The binder covered a helical surface of a fungal N-terminal domain-containing protein from Eurotiales. On this surface, small and hydrophobic residues lay among acidic, basic and polar side chains.

Target sequence: MDPVSAFGLVSGAFQIAQIALQTAQGLTTLRGKFENADLTIWSLIGEVRTIRSALIQLGDWAQFNANGSQPVFNDHDEGLNVALEGCSVIMDVLSREVASLVQGTEEGTVVGFRVRARAVWNEGIMKDHQDRLHAQVLALQLLLQACQW

Starting design, a 63-residue minibinder: SRHLKAILLELARVYRSFARSNLESYRRRVSRGFNDDDTEFRREEADRFAKAAKRARDLAASL

Predicted complex (target, then binder):
Amino acid sequence: MDPVSAFGLVSGAFQIAQIALQTAQGLTTLRGKFENADLTIWSLIGEVRTIRSALIQLGDWAQFNANGSQPVFNDHDEGLNVALEGCSVIMDVLSREVASLVQGTEEGTVVGFRVRARAVWNEGIMKDHQDRLHAQVLALQLLLQACQW
Amino acid sequence: SRHLKAILLELARVYRSFARSNLESYRRRVSRGFNDDDTEFRREEADRFAKAAKRARDLAASL
């Protein structure tokens, strides 16, 4: 793995991990504004924290390989890049939706916020986010395990 | 590398599913008359997932 490829993985993984942190904070804010706990919000917070942990592990692994002389197969580097692109897309979608909802709690009426939040949950949009995150976390964790052999 | 190939094939399947979901969301927004940044974002994300699915499948095939 060349130094430029390692730098891209490190910076990309930590950048997405920061987006995940901000998204988890936004989801926590939204959870605090509902009268009853929504199992989907609880699950989303858990999955976002899990993908953040996996991305930190990826960044640490890439930094270790950039500092060491251990050979890394090109197939693993490319697989991790594919997984990182998927994480980026998934987090771009989720973070945008969460940020929009958080902004609505600060600028809109209580009625306007509840209508928008109910539409999102009623249409299964947040469940789709949960399913995407879950699948991506499992794939990333398996790829990281494969890279350590 | 059998484990890596299997993981990449599963990732390709997942990304194709995500691309379809985003494209359906785009189509629903268009049918409701939306033509805003959120609508275009759904189309762009569908394209990104489709490209990622192709990359995963091509890499798996090379193993």
């Amino acid at each position: 793995m060349d130094p430029v490829s390692a730098f891209g993985l490190v910076s990309g993984a930590f950048q997405i991990a920061q987006i995940a942190l901000q998204t988890a904070q936004g989801l926590t804010t939204l959870r605090g504004k509902f009268e009853n706990a929504d199992l989907t919000i609880w699950s989303l917070i858990g999955e976002v924290r899990t993908i953040r942990s996996a991305l930190i592990q990826l960044g640490d692994w890439a930094q270790f390989n950039a500092n060491g002389s251990q050979p890394v197969f090109n197939d693993h580097d490319e697989g991790l890049n594919v997984a990182l692109e998927g994480c980026s897309v998934i987090m771009d979608v989720l973070s945008r939706e969460v940020a929009s909802l958080v902004q609505g709690t600060e600028e809109g009426t209580v009625v306007g916020f509840r209508v928008r939040a109910r539409a999102v949950w009623n249409e299964g949009i947040m469940k789709d986010h949960q399913d995407r995150l879950h699948a991506q976390v499992l794939a990333l964790q398996l790829l990281l395990q494969a890279c350590q052999w | 590398s059998r484990h890596l190939k299997a993981i990449l094939l599963e990732l390709a399947r997942v990304y194709r599913s995500f691309a379809r979901s985003n494209l359906e969301s785009y189509r629903r927004r268009v049918s409701r008359g939306f033509n805003d940044d959120d609508t275009e974002f759904r189309r762009e994300e569908a394209d990104r997932f489709a490209k990622a699915a192709k990359r995963a499948r091509d890499l798996a095939a090379s193993l």

Every structure and binding outcome described here was computed rather than measured. Each trial made one substitution in the template, meaning the best design up to that point.

## Trial 1: Leu11 to Phe

Leu11 to Phe, in the binder's first helix, made predicted binding weaker. Neither the starting design nor the variant could be placed reliably on the target, so no contacts could explain the difference. The template kept leucine.

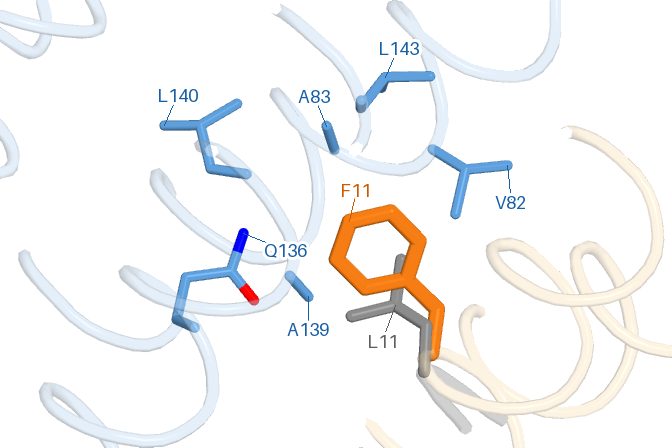
Leu11 to Phe, with the old side chain in gray, the new one in orange, and target residues including Val82, Gln136 and Ala139 in blue. Here and below, any dashes link polar atoms that lie close in one sampled model; the description keeps to bonds found in a majority of the models.

## Trial 2: Ala52 to Val

Ala52 to Val, on the binder's second helix, sent predicted binding far above the template's. The binder now had a well-defined placement, with Val52 resting against target Glu85. Valine's two extra methyl groups probably filled space that alanine left open, since even a charged glutamate offers a nonpolar stem for packing. Val52 was carried forward.

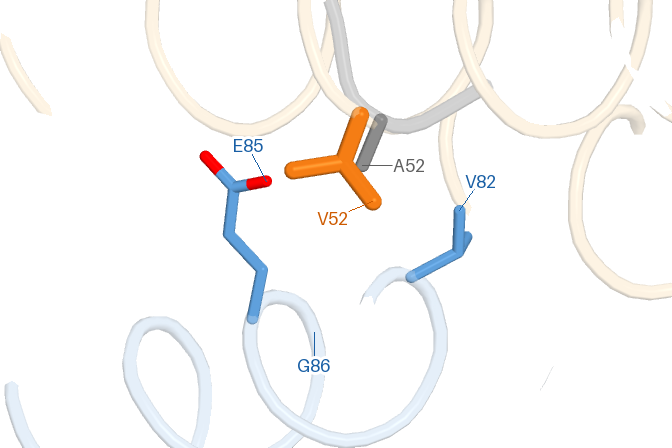
Ala52 to Val, with target Val82, Glu85 and Gly86.

## Trial 3: Phe41 to Asp

Phe41 to Asp, in the second helix, was a gain for predicted binding. The phenylalanine had lain against target Val93 and Arg96, whereas aspartate formed a salt bridge with Arg96. Binder Glu45 also paired with that arginine, and binder Asn22 gained a hydrogen bond to target Arg132. These polar contacts apparently outweighed a new, potentially repulsive approach of binder Arg48 to target Arg96. Asp41 joined the template.

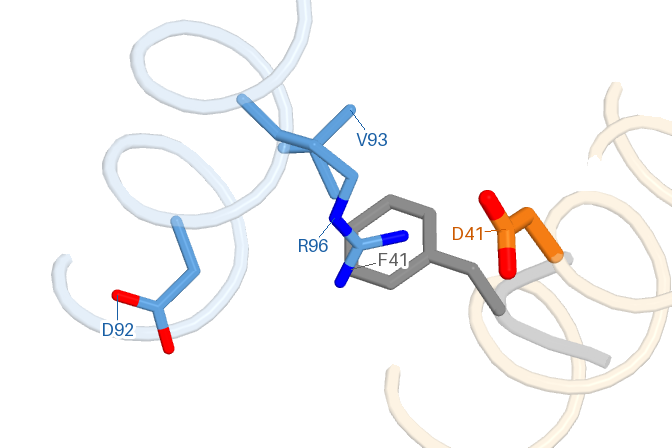
Phe41 to Asp, with target Asp92, Val93 and Arg96.

## Trial 4: Phe18 to Glu

Phe18 to Glu, in the first helix, was predicted to be affinity-reducing. Glutamate still lay against target Arg132, as the ring had, and added a salt bridge. However, binder Asn22 and Phe49 both lost their contacts with that arginine, suggesting that one charge pair could not replace the arrangement around it. Phe18 stayed.

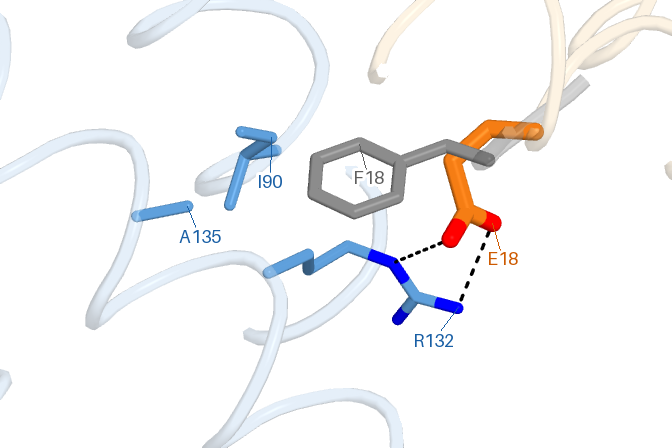
Phe18 to Glu, with target Ile90, Arg132 and Ala135.

## Trial 5: Phe18 to Val

For the Phe18 to Val variant, computed affinity declined sharply. With the ring gone from beside target Arg132, the binder had no reliable placement. Taken with the glutamate result, this suggested that the position needed reach and preferably a broad, flat face, neither of which valine offers. The template was unchanged.

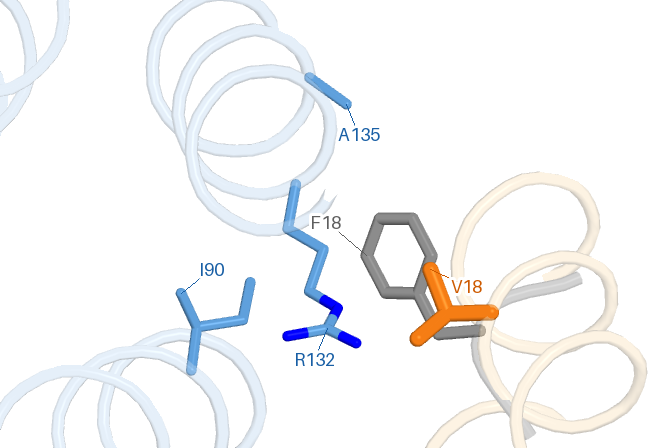
Phe18 to Val, with target Ile90, Arg132 and Ala135.

## Trial 6: Phe49 to Asp

Phe49 to Asp, in the second helix, made modelled binding much weaker. The ring had touched target Val89, Ile90 and Arg132, while aspartate offered only a salt bridge to Arg132. Binder Tyr15 and Val52 gained contacts, but binder Leu11, Asn22 and Glu45 lost their respective links to target Ala139, Arg132 and Arg96. A charge probably made a poor cover for the target's two hydrophobic side chains. Phe49 was retained.

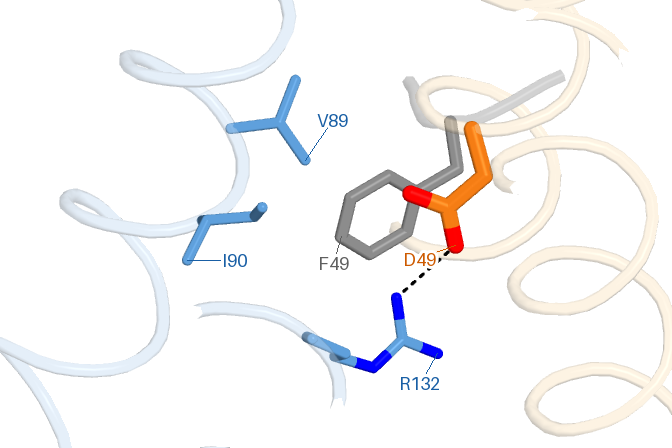
Phe49 to Asp, with target Val89, Ile90 and Arg132.

## Trial 7: Arg48 to Val

Arg48 to Val, on the binder's second helix, left predicted binding far below the template's. Arginine had rested on target Val89 and formed a salt bridge with target Asp92. Short, uncharged valine could not supply that bridge, although the variant's placement was too uncertain to show which loss mattered. It was discarded.

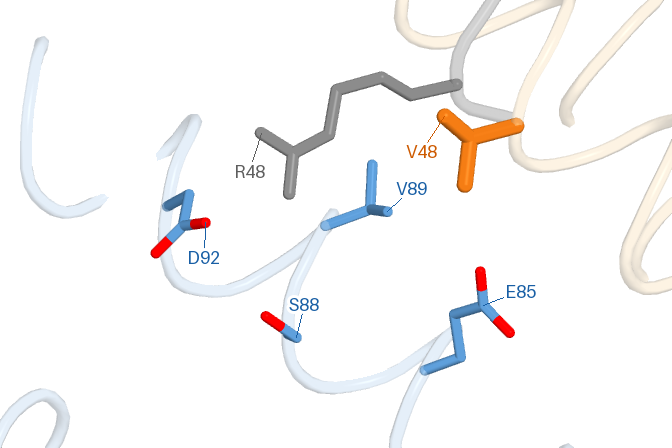
Arg48 to Val, with target Glu85, Ser88, Val89 and Asp92.

## Trial 8: Tyr15 to Gln

Tyr15 to Gln, in the first helix, was roughly binding-neutral in the prediction. Glutamine gave up tyrosine's packing against target Gly86 but preserved the hydrogen bond to target Gln136. Binder Leu11 exchanged target Ala139 for Val82 and Ala83, and binder Val14 met target Ala135. The preserved bond and new packing may have offset the missing ring. With no clear gain, the template kept Tyr15.

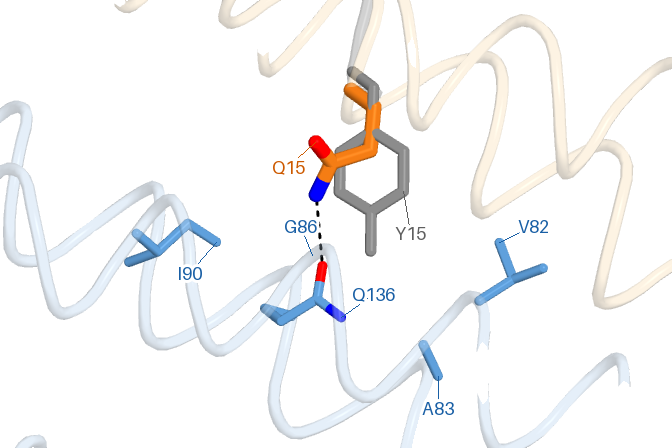
Tyr15 to Gln, with target residues including Gly86, Ile90 and Gln136.

## Trial 9: Asn22 to Tyr

Asn22 to Tyr, in the first helix, was computed to be strongly affinity-reducing. Tyrosine hydrogen-bonded to target Arg132, as asparagine had, and also pressed against it, while binder Phe49 lost contact with that arginine. The larger side chain may have crowded the site, but the contacts did not fully explain so large a drop. Asn22 stayed.

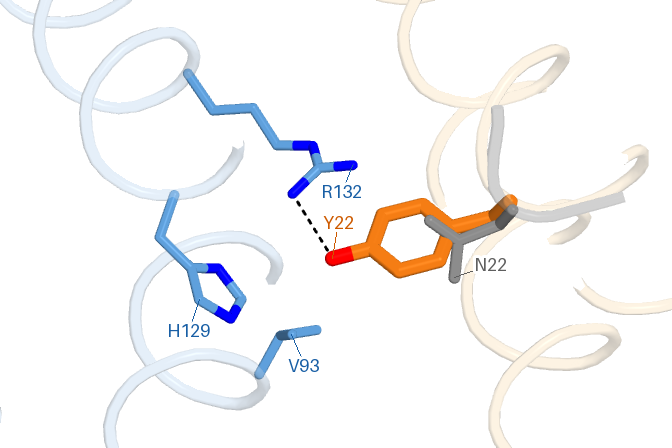
Asn22 to Tyr, with target Val93, His129 and Arg132.

## Trial 10: Val52 to Ala

For the Val52 to Ala variant, a return to the starting residue, predicted affinity declined steeply. Valine had sat against target Glu85, whereas alanine only grazed it and target Val82. Other contacts shifted in both directions, including the loss of binder Phe49's packing against target Arg132. The reversal supported the idea that this position needed some bulk, and Val52 remained.

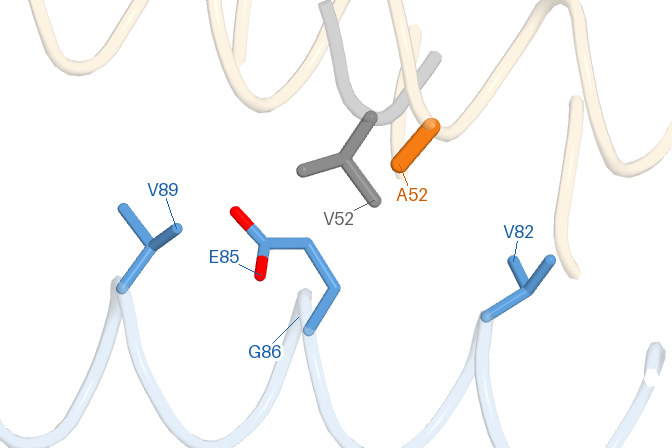
Val52 to Ala, with target Val82, Glu85, Gly86 and Val89.

## Trial 11: Tyr15 to Leu

Tyr15 to Leu made predicted binding much weaker and left the binder without a dependable placement. Tyrosine and glutamine had both hydrogen-bonded to target Gln136, which a leucine side chain cannot do. That bond therefore seemed more important here than hydrophobic bulk. The substitution was dropped.

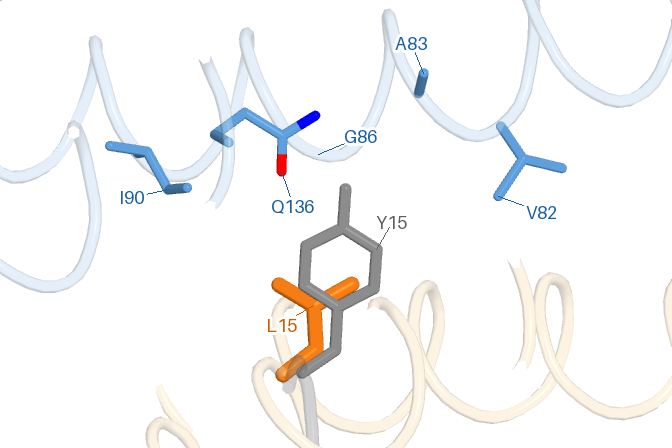
Tyr15 to Leu, with target residues including Gly86, Ile90 and Gln136.

## Trial 12: Val52 to Asn

Val52 to Asn on the binder brought modelled binding down from the template's. Asparagine still touched target Glu85 and added a hydrogen bond to the backbone of target Val82. Binder Arg48 gained polar contacts with target Glu85 and Ser88, but binder Arg55 lost its salt bridge to Glu85, and binder Phe49 parted from target Arg132. Asparagine perhaps supplied the bulk that alanine lacked while unsettling its neighbours. Valine was kept.

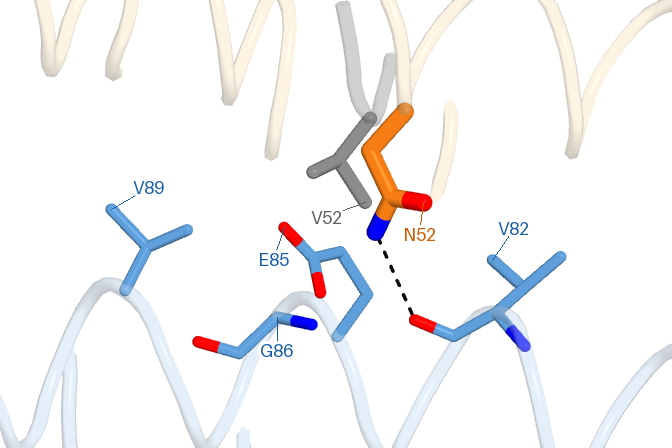
Val52 to Asn, with target Val82, Glu85, Gly86 and Val89.

## Trial 13: Leu8 to Gly

Leu8 to Gly, in the first helix, was a loss for predicted binding. Leucine had only brushed target Gly79, and glycine made no consistent contact. Binder Leu11 and Leu63 also lost their packing against target Ala139 and Asp75, respectively. Glycine's flexibility tends to destabilize helices, which may explain why a lightly engaged position mattered. Leu8 stayed.

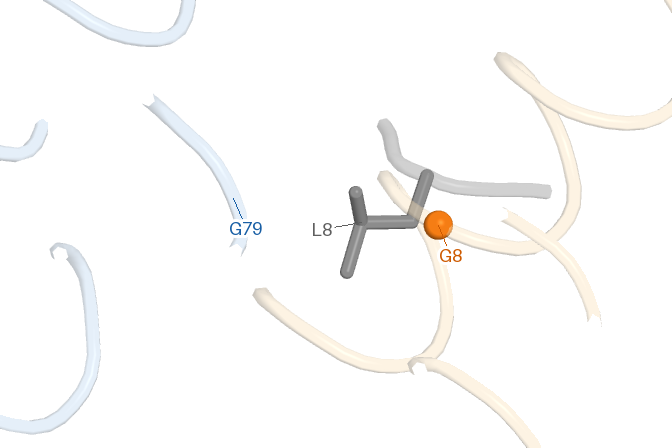
Leu8 to Gly, with target Gly79.

## Trial 14: Arg48 to Met

Arg48 to Met was predicted to be strongly affinity-reducing. Methionine preserved the packing against target Val89 and removed the like-charge approach to target Arg96, while binder Tyr15 gained packing against target Gln136. The salt bridge to target Asp92, however, was gone. Since valine had also fared badly, that bridge was probably arginine's main contribution. Arg48 was retained.

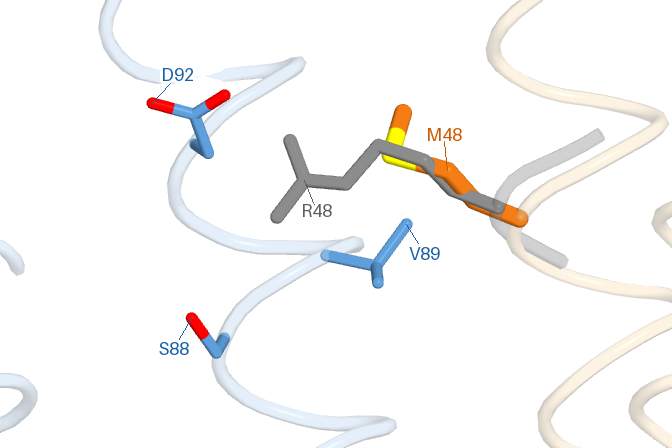
Arg48 to Met, with target Ser88, Val89 and Asp92.

## Trial 15: Leu9 to Glu

For the Leu9 to Glu variant, computed affinity held about steady. Neither side chain at this first-helix position made lasting contact with the target, which probably explained why adding a charge mattered so little. The template kept Leu9.

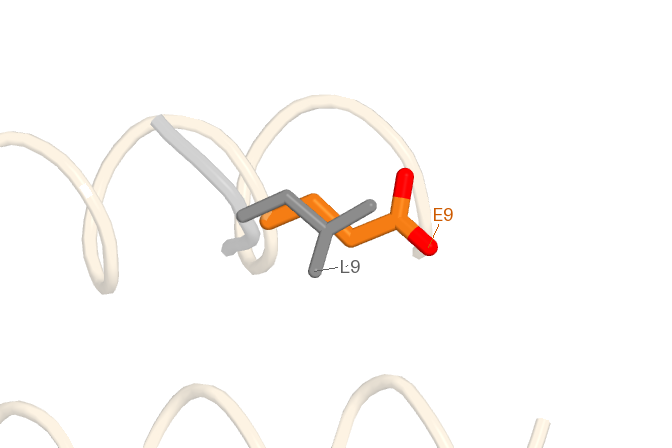
Leu9 to Glu, with no target residue near enough to be drawn.

## Trial 16: Leu11 to Lys

Leu11 to Lys made predicted binding much weaker. Leucine had rested against target Ala139. The variant sat differently on the target, with lysine forming a hydrogen bond to target Ser43 and a salt bridge to target Glu47. The charge was probably unwelcome in leucine's largely nonpolar surroundings, and the substitution was discarded.

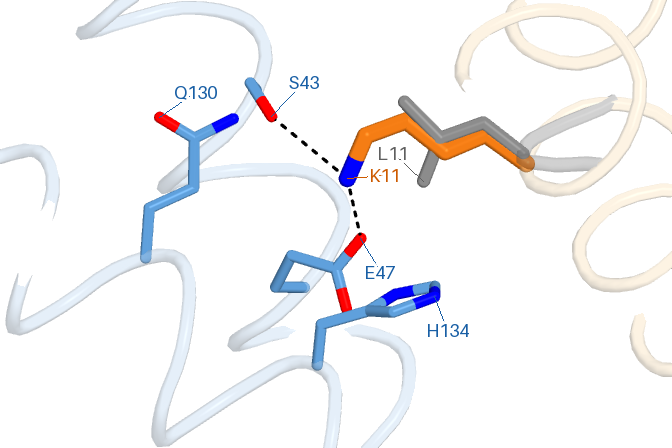
Leu11 to Lys, with the old binder overlaid on the new pose beside target Ser43, Glu47, Gln130 and His134.

## Trial 17: Ile7 to Trp

Ile7 to Trp, on the binder's first helix, raised predicted binding above the template's. Isoleucine had touched target Leu142 and Leu143. Tryptophan lay against target Ala139 and Leu143 and hydrogen-bonded to the Ala139 backbone, so its broad ring and NH donor both appeared useful. Binder Tyr15 gained a hydrogen bond to the backbone of target Gly86 and packing against target Ile90, and binder Val52 also met Gly86. Binder Leu11 and Phe49 gave up contact with target Ala139 and Ile90, respectively. Trp7 was carried forward.

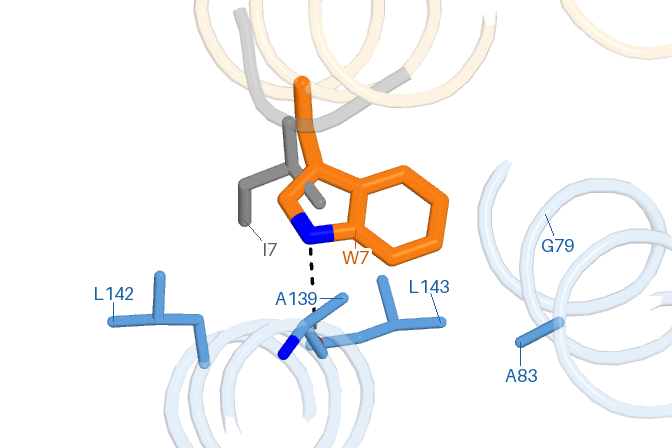
Ile7 to Trp, with target residues including Ala139, Leu142 and Leu143.

## The resulting design

The best design combined Ile7 to Trp, Phe41 to Asp and Ala52 to Val. It was predicted to bind far better than the starting design, with a confidently modelled interface.

Final sequence: SRHLKAWLLELARVYRSFARSNLESYRRRVSRGFNDDDTEDRREEADRFAKVAKRARDLAASL

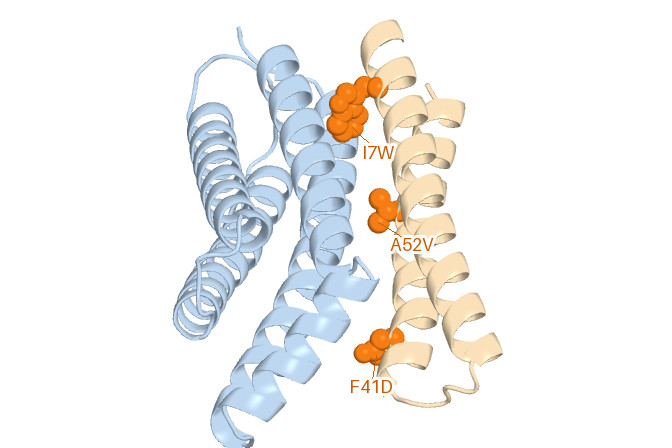
The whole final complex, with the target in pale blue, the binder in pale orange, and side chains that differ from the start as orange spheres.

## What the predictions favored

For packing, the predictions favored a compact hydrophobic residue at binder position 52, where valine fitted against target Glu85 and Gly86, and tryptophan at position 7, over target Ala139 and Leu143. Around target Arg132, they preferred the binder's aromatic Phe18 and Phe49 together with its small, hydrogen-bonding Asn22. Binder position 15 appeared to need a hydrogen bond to target Gln136, from either tyrosine or glutamine.

For charge, they favored binder Arg48 opposite target Asp92 and acidic residues near target Arg96. Aspartate was preferred to phenylalanine at binder position 41, although in the final model the bridges to Arg96 came from binder Glu44 and Glu45. Binder Arg29, Arg42 and Arg55 paired with target Glu123, Glu97 and Glu85, respectively, but were never varied.

On the binder, the predictions disfavored replacing the rings at 18 and 49 with acids, even for a new salt bridge, or shrinking position 18 to valine. They also disfavored removing the charge at 48 and placing alanine or asparagine at 52, leucine at 15, tyrosine at 22, glycine at 8, or lysine or phenylalanine at 11.